User: How does this minibinder sit on its target, a four helix bundle protein from a Bdellovibrionales bacterium?

Target: MKQNDSKYRFRSLDLAVEFCQQVKLLKLPIHLRDQMLRASSSVALNLAEGSGKPSPKDKKRFYSIALGSLRECQAIMRIEGIEDLKLLDLTDHLGASIYKLTLAT

Starting design: MTLAERVKKLAYKISDNYDDFSEEDQKDADKVVHNLGKILVLLGVSPDAEEQIEEHLKKVNKVLEKSPKLLKIYEEVQ

Folding the sequences together gives this model.
């Protein structure tokens, strides 16, 4: 069932770490910056946690948390009017990757 | 090159060849790529994770030592 899951899992982690690094560069009000840093780290950490779980149900739970954390980041970006096309594209690709992981699990 | 760059290079090379591996080599590749992923995330988002990174590096090296296929790939990306 999970023919290329290893490649998708690693690619999702790679994108998540890149996103975290880009978040560190954002100019945000202190309160929102703290929230954004926590949420973006949560994406990477939950993807990594899910990748090591033997149970498909456990994997899906962690991947779903990761996706929710990404949606939180996107909401903050929308609130603050972030229009950086590279960052927006990165979150779109990351979101698609995580969503596929939740369906395949 | 940084550790993060080496981790990514190795993980992608293994993944690109994954479908051509035997079932036994695929199990070993899964272990290596998972531990490389943990290292990448720790490097990117977790301060003061040096001990955890070393633990994952040890797990990677243990698999490489017993896997001629994966060790060859490791040597090719050095």
């Amino acid at each position: 069932m999970k023919q290329n899951d290893s490649k998708y899992r690693f690619r999702s982690l790679d994108l998540a770490v890149e996103f975290c690094q880009q978040v560190k560069l954002l100019k945000l009000p202190i309160h929102l910056r703290d929230q954004m840093l926590r949420a973006s780290s949560s994406v990477a950490l939950n993807l990594a946690e899910g990748s090591g779980k033997p149970s498909p149900k456990d994997k899906k739970r962690f991947y779903s948390i990761a996706l929710g954390s990404l949606r939180e980041c996107q909401a903050i970006m929308r609130i603050e009017g972030i229009e950086d096309l590279k960052l927006l594209d990165l979150t779109d690709h990351l979101g698609a990757s995580i969503y596929k992981l939740t369906l395949a699990t | 090159m940084t550790l993060a760059e080496r981790v990514k290079k190795l993980a992608y090379k293994i993944s690109d060849n994954y479908d051509d591996f035997s079932e036994e080599d695929q199990k070993d590749a899964d272990k290596v790529v998972h531990n490389l992923g943990k290292i990448l995330v720790l490097l990117g988002v977790s301060p003061d994770a040096e001990e955890q990174i070393e633990e994952h590096l040890k797990k990677v090296n243990k698999v490489l030592e017993k896997s001629p296929k994966l060790l060859k790939i490791y040597e090719e990306v050095q």

Model: The binder uses two helices. On the first, Lys8, Ala11 and Tyr12 gather around target Phe10, with Lys8 and Tyr12 also bonding to target Asp14. On the second, Val41 and Val45 meet a largely nonpolar patch around target Leu45. All structures and effects of changes described here are computed predictions, not measurements.

User: Each round builds on the running best, initially the starting design. Is the H34V, G44P variant worse at binding?

Model: Yes, it is predicted to be far worse. Binder Val34 cannot keep histidine's hydrogen bond to target Ser51, and Pro44 loses a backbone bond to target Gln21. Proline may also strain the second helix.

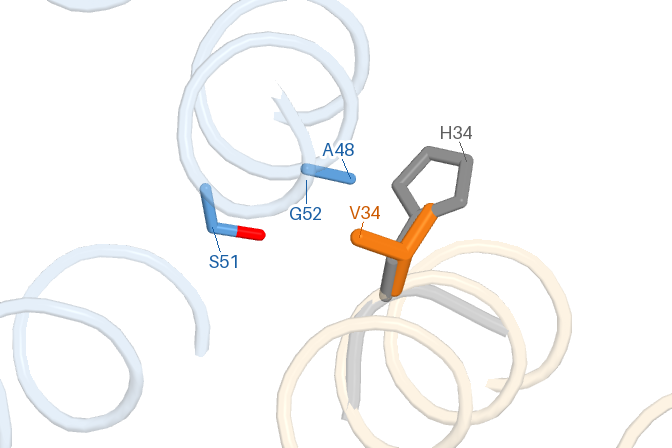
H34V beside target Ser51 and Gly52, with the old side chain gray, the new orange and target residues blue. Only one of the repeated predictions is pictured each time, with dashes for its possible hydrogen bonds; the discussion ignores those that don't recur across predictions.

User: Could Y12D with V41L weaken the interaction?

Model: Yes, a large weakening is predicted, with no reliable placement of the binder. Aspartate might repel target Asp14, the tyrosine's former partner, while leucine might crowd the patch around target Leu45.

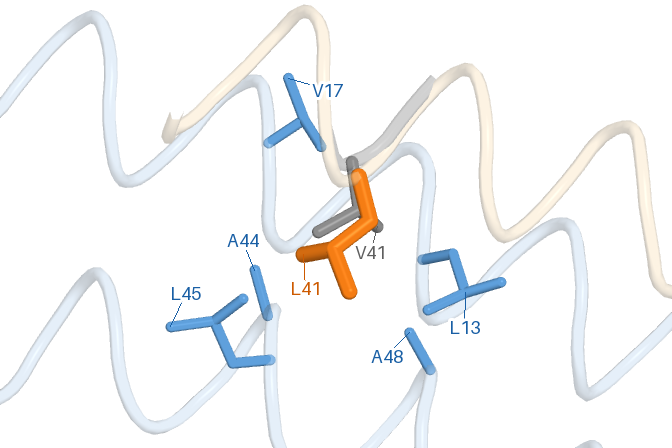
V41L laid onto the earlier pose, near target Leu13, Val17 and Leu45.

User: Which binds more tightly, the V7F, Y12K, H34S variant or the running best?

Model: The running best, by a wide predicted margin. The pose shifts: binder Phe7 finds no steady partner, Lys12 loses tyrosine's bond to target Asp14, and Ser34 bonds to the backbone of target Ala48 instead of Ser51.

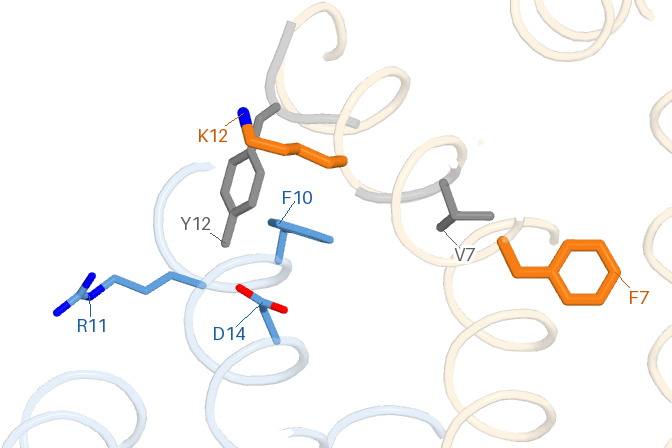
Y12K and V7F with target Phe10, Arg11 and Asp14.

User: Does H34F with V41A improve affinity?

Model: Yes, predicted affinity improves, and both changes are kept. Binder Phe34 trades a hydrogen bond for packing against target Ser51 and Gly52, while Ala41 only grazes the patch valine occupied. The ring may suit the exposed backbone at glycine, or alanine may ease crowding.

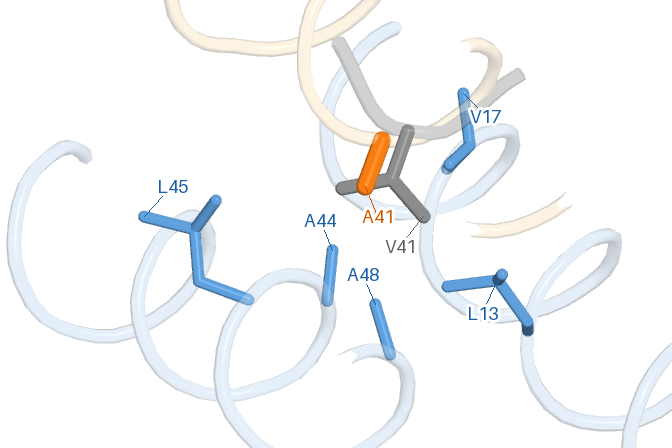
V41A facing target Leu13, Val17, Ala44, Leu45 and Ala48.

User: Is the Y18H, L40Y variant worse at binding than this new running best?

Model: No, it is predicted to be better, so both carry forward. Binder His18 touches target Ser6 as tyrosine did. Tyr40 retains leucine's contacts with target Phe10 and Asp14, reaches Val17 and hydrogen-bonds to Asp14. A ring tipped with a hydroxyl plausibly suits this mixed surface, though neither change is isolated.

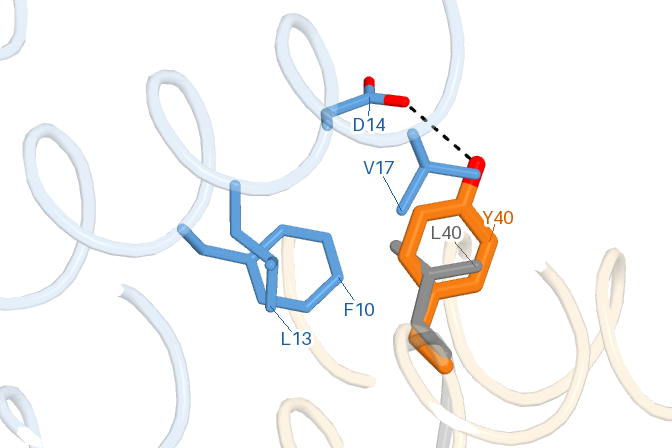
L40Y beside target Phe10, Asp14 and Val17.

User: Could A11M with F34T weaken the interaction?

Model: Yes, it is expected to weaken greatly. Binder Met11 still meets target Phe10, and Thr34 adds a bond to the backbone of target Gly52, but binder Tyr12 loses its bond to target Asp14. Methionine's bulk may displace its neighbor, or the lost ring may matter.

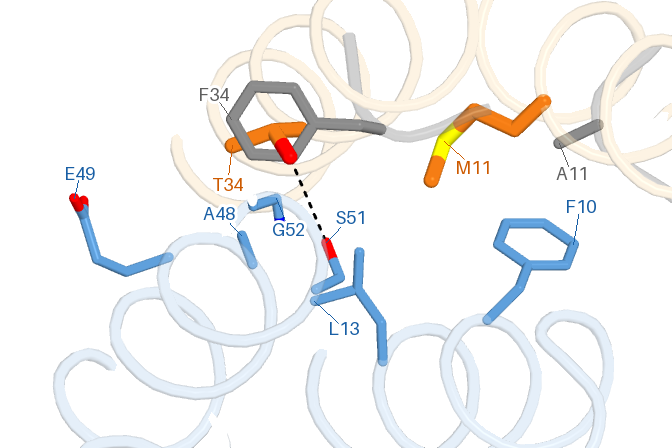
F34T and A11M with target Phe10 and Gly52.

User: Which binds more tightly, the D16N, K38M variant or the running best?

Model: Neither; the predictions look equivalent, so the running best stays. The binder gives up salt bridges to target Lys7 and Glu49, while its Met38 still rests against target Ala48. Those charge pairs seem to contribute little.

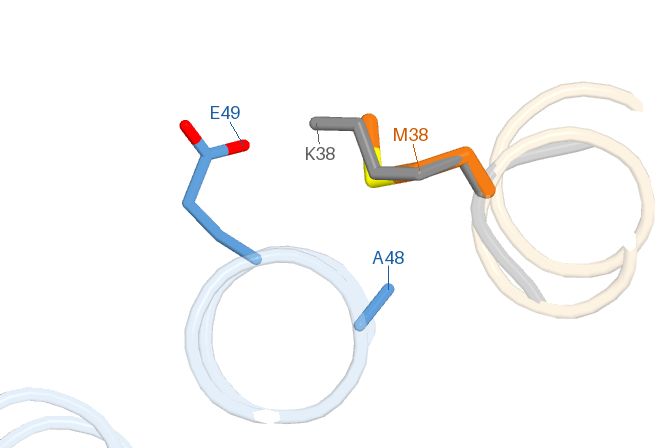
K38M beside target Ala48 and Glu49.

User: Tell me whether D30G, F34I and V45A improve affinity.

Model: No, predicted affinity drops sharply. The binder shifts, and its Gly30 loses the salt bridge to target Arg9. Ile34 touches more neighbors of target Gly52, but Ala45 no longer reaches target Ser41 or Leu45. Reduced packing and a helix loosened by glycine could both contribute.

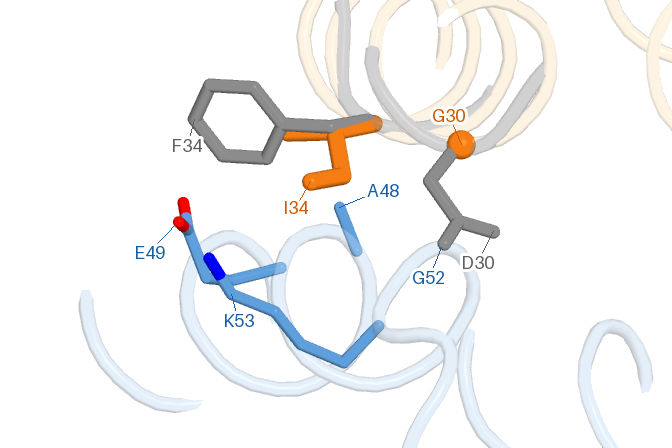
F34I and D30G with target Glu49, Gly52 and Lys53.

User: Is the S15T, K38L, G44A variant worse at binding?

Model: No, it is modelled as better, and all three join the running best. Binder Thr15 packs against target Ser6 instead of hydrogen-bonding to it. Leu38 keeps target Ala48 without the salt bridge, and binder Ala44 adds contact with target Val17. Extra nonpolar contact and a steadier helix are plausible reasons.

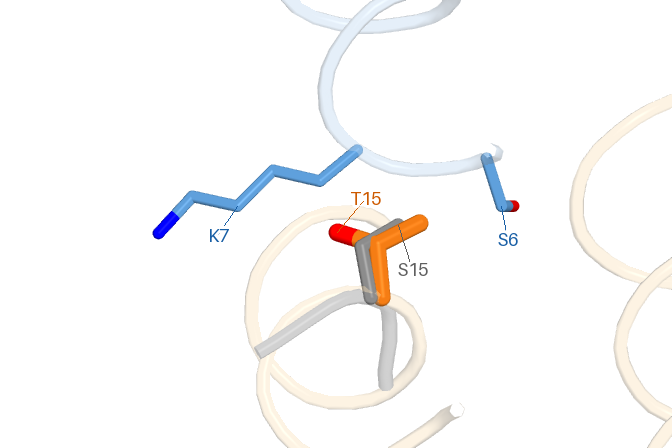
S15T beside target Ser6 and Lys7.

User: Could V33K, A44L and V45I weaken the interaction?

Model: Yes, the predicted loss is large. Binder Val33 lay against target Phe10, whereas Lys33 sits near target Arg9, which probably repels it. Binder Leu44 keeps alanine's contacts, but Ile45 loses target Ser41 and Leu45.

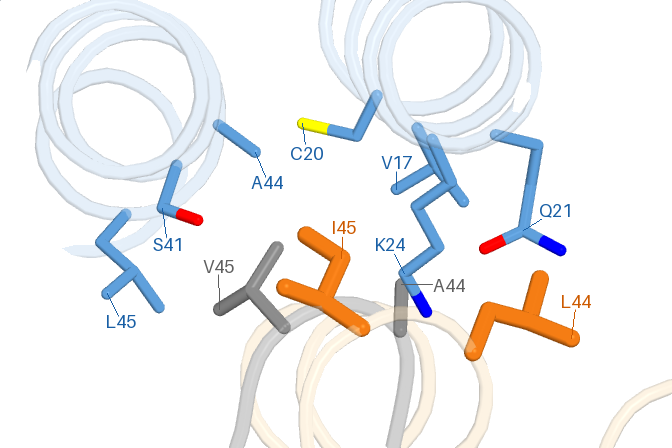
V45I and A44L near target Val17, Cys20 and Lys24.

User: Compare the T15E, Y40I variant with the running best: which binds more tightly?

Model: The running best is predicted to bind far more tightly. Binder Glu15 leaves target Ser6 for Phe10 and a salt bridge with Arg11, while binder Ile40 loses target Asp14. Contacts along the first helix rearrange, suggesting that the new charge pair comes at a cost in fit.

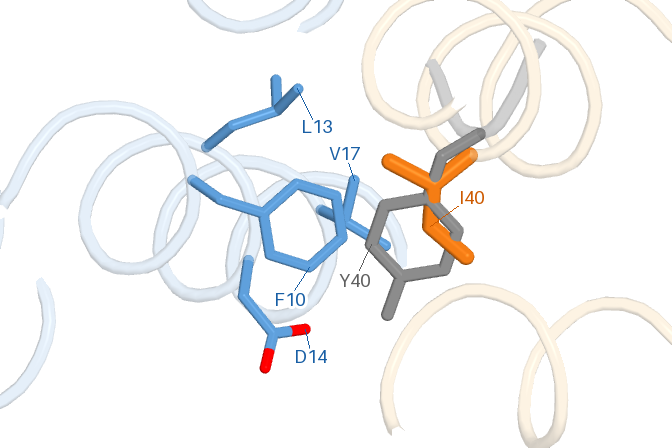
Y40I beside target Phe10, Leu13, Asp14 and Val17.

User: Does T15V with A41S improve affinity?

Model: No, computed affinity is steady, and neither is kept. Binder Val15 preserves threonine's packing and adds a backbone bond to target Asn4; binder Ser41 still touches target Ala44. Similar size may matter more here than polarity.

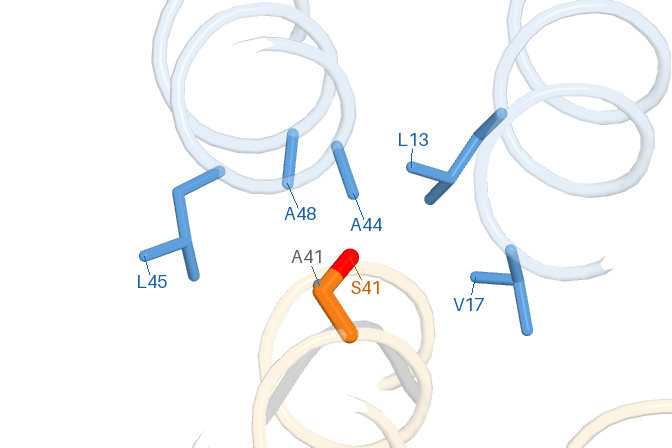
A41S facing target Ala44 and Leu45.

User: Is the G37V, V45E variant worse at binding?

Model: Yes, far worse in the prediction, which yields no dependable pose. Binder Gly37 lies close to target Phe10, Leu13 and Ala48, perhaps leaving no room for valine. Glutamate would also bring charge to the patch at target Cys20 and Leu45.

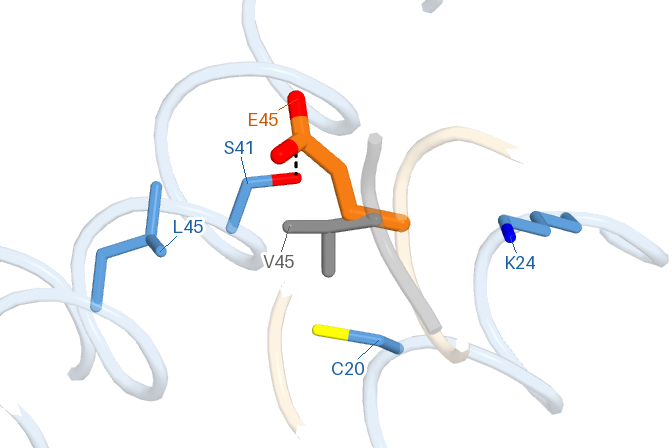
V45E with target Cys20, Lys24, Ser41 and Leu45.

User: Could L38K with Y40L weaken the interaction?

Model: Unlikely; it is expected to stay similar, and the running best stands. Binder Lys38 restores the salt bridge to target Glu49, while Leu40 loses target Leu13 and Asp14. Either these effects offset each other or the tyrosine's hydrogen bond is worth little.

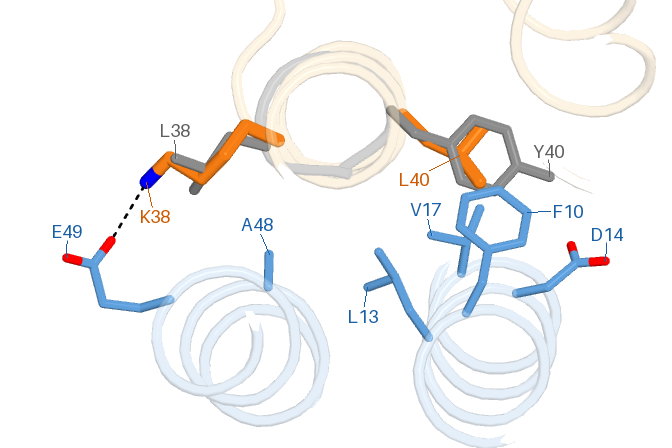
Y40L and L38K with target Phe10, Asp14 and Glu49.

User: Which binds more tightly, the Y12L, D16S, V45L variant or the running best?

Model: The predictions strongly favor the running best. Binder Leu12 loses target Arg11 and Asp14, Ser16 loses target Lys7, and binder Leu45 keeps valine's partners. Since that Lys7 bridge seemed dispensable earlier, removing the tyrosine is the likelier cause.

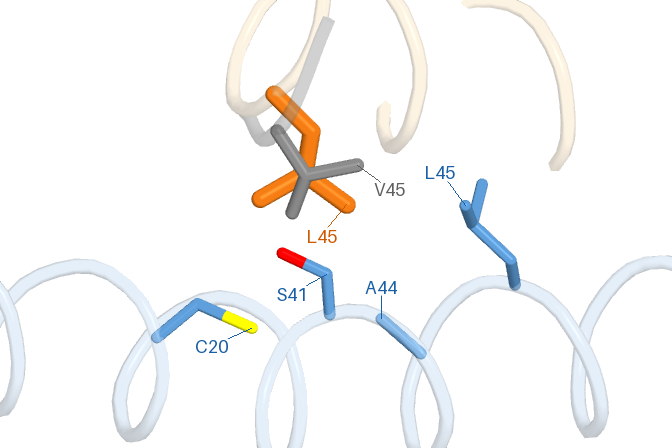
V45L against target Cys20, Ser41 and Leu45.

User: Tell me whether Y12D, F34L and L38R improve affinity.

Model: No, modelled affinity falls steeply. Binder Asp12 merely brushes target Phe10 and loses Arg11 and Asp14. Leu34 keeps target Gly52 but loses Glu49, and Arg38 still meets target Ala48. Removing both rings probably costs packing, and aspartate may repel the target's nearby acid.

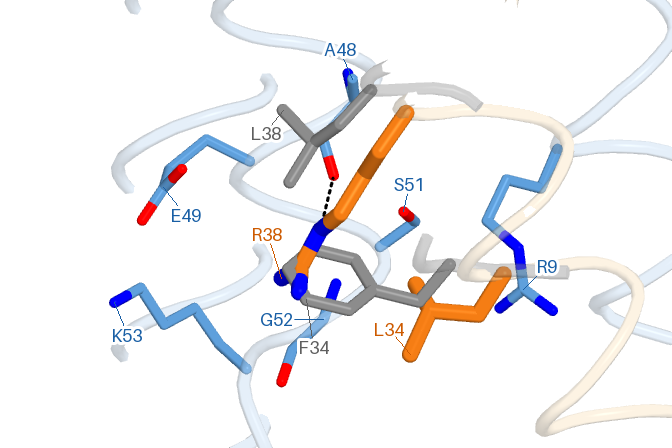
F34L and L38R near target Ala48, Glu49 and Gly52.

User: Is the K8N, G37I, Y40R variant worse at binding?

Model: Yes, it is predicted to be much worse, with a pose too uncertain to read. The changes replace two partners of target Asp14 and again put bulk at binder position 37, where crowding is plausible but unproven.

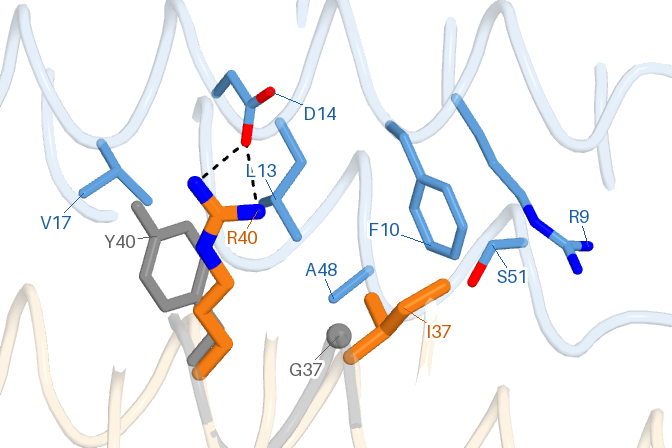
Y40R and G37I with target Phe10, Leu13 and Asp14.

User: Could Y12K, H18F and Y40L weaken the interaction?

Model: Yes, severe weakening is expected. Binder Phe18 adds contact with target Asn4, but Lys12 has no stable partner and Leu40 loses target Asp14. Y40L was tolerated alongside L38K, so suspicion falls mainly on losing binder Tyr12.

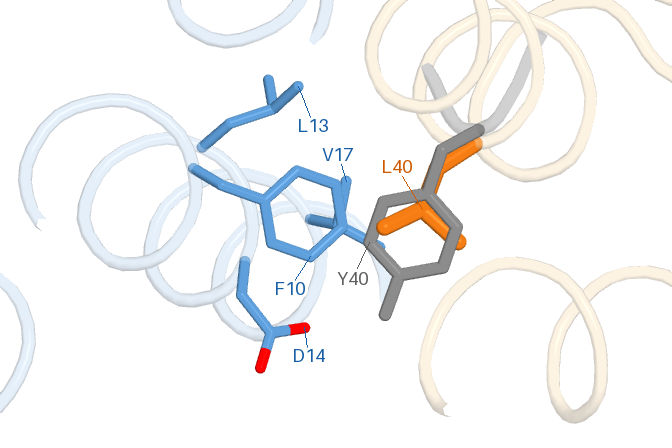
Y40L beside target Phe10, Asp14 and Val17.

User: Which binds more tightly, the L38V, V45K variant or the running best?

Model: The running best is predicted to. Binder Val38 scarcely reaches target Ala48, and Lys45 keeps target Ser41 and Leu45 but loses Cys20. Both changes appear to thin the nonpolar packing.

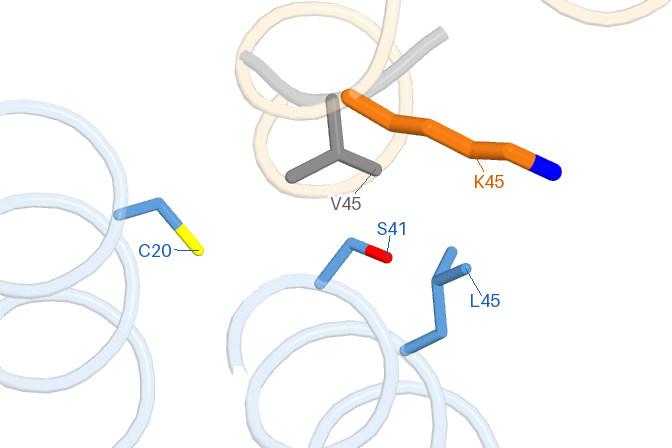
V45K near target Cys20, Ser41 and Leu45.

User: Which design is best overall?

Model: The one from round nine, carrying Y18H, H34F, L40Y and V41A plus S15T, K38L and G44A. It is predicted to bind far better than the starting design, with a confidently modelled interface.

Final design: MTLAERVKKLAYKITDNHDDFSEEDQKDADKVVFNLGLIYALLAVSPDAEEQIEEHLKKVNKVLEKSPKLLKIYEEVQ

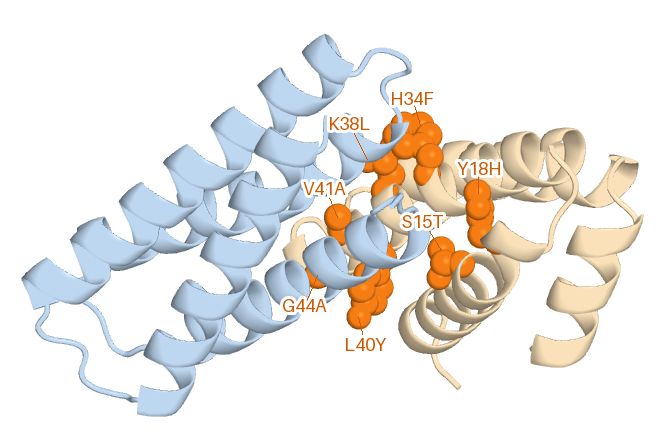
The final complex, with the target pale blue, the binder pale orange and side chains that differ from the start as orange spheres.

User: What does this target want from a binder?

Model: The predictions favor surrounding target Phe10 with nonpolar surface, from binder Ala11, Tyr12, Val33 and Tyr40, while binder Lys8 and both tyrosines offer polar partners to target Asp14. Tyr12 has the strongest case, since every variant replacing it fares far worse; position 40 can take leucine, at least alongside Lys38.

Elsewhere on the binder, they favor phenylalanine at 34 against target Gly52, a small residue at 41, alanine at 44 beside target Val17, and valine at 45 against target Cys20 and Leu45. Threonine or valine suits position 15, and position 38 accepts several side chains long enough to reach target Ala48. Salt bridges to target Lys7 and Glu49 look optional.

They disfavor bulk at binder positions 11 and 37, proline at 44, and charge at 12, 15, 33 or 45. Because every round combines changes, each of these preferences remains an inference.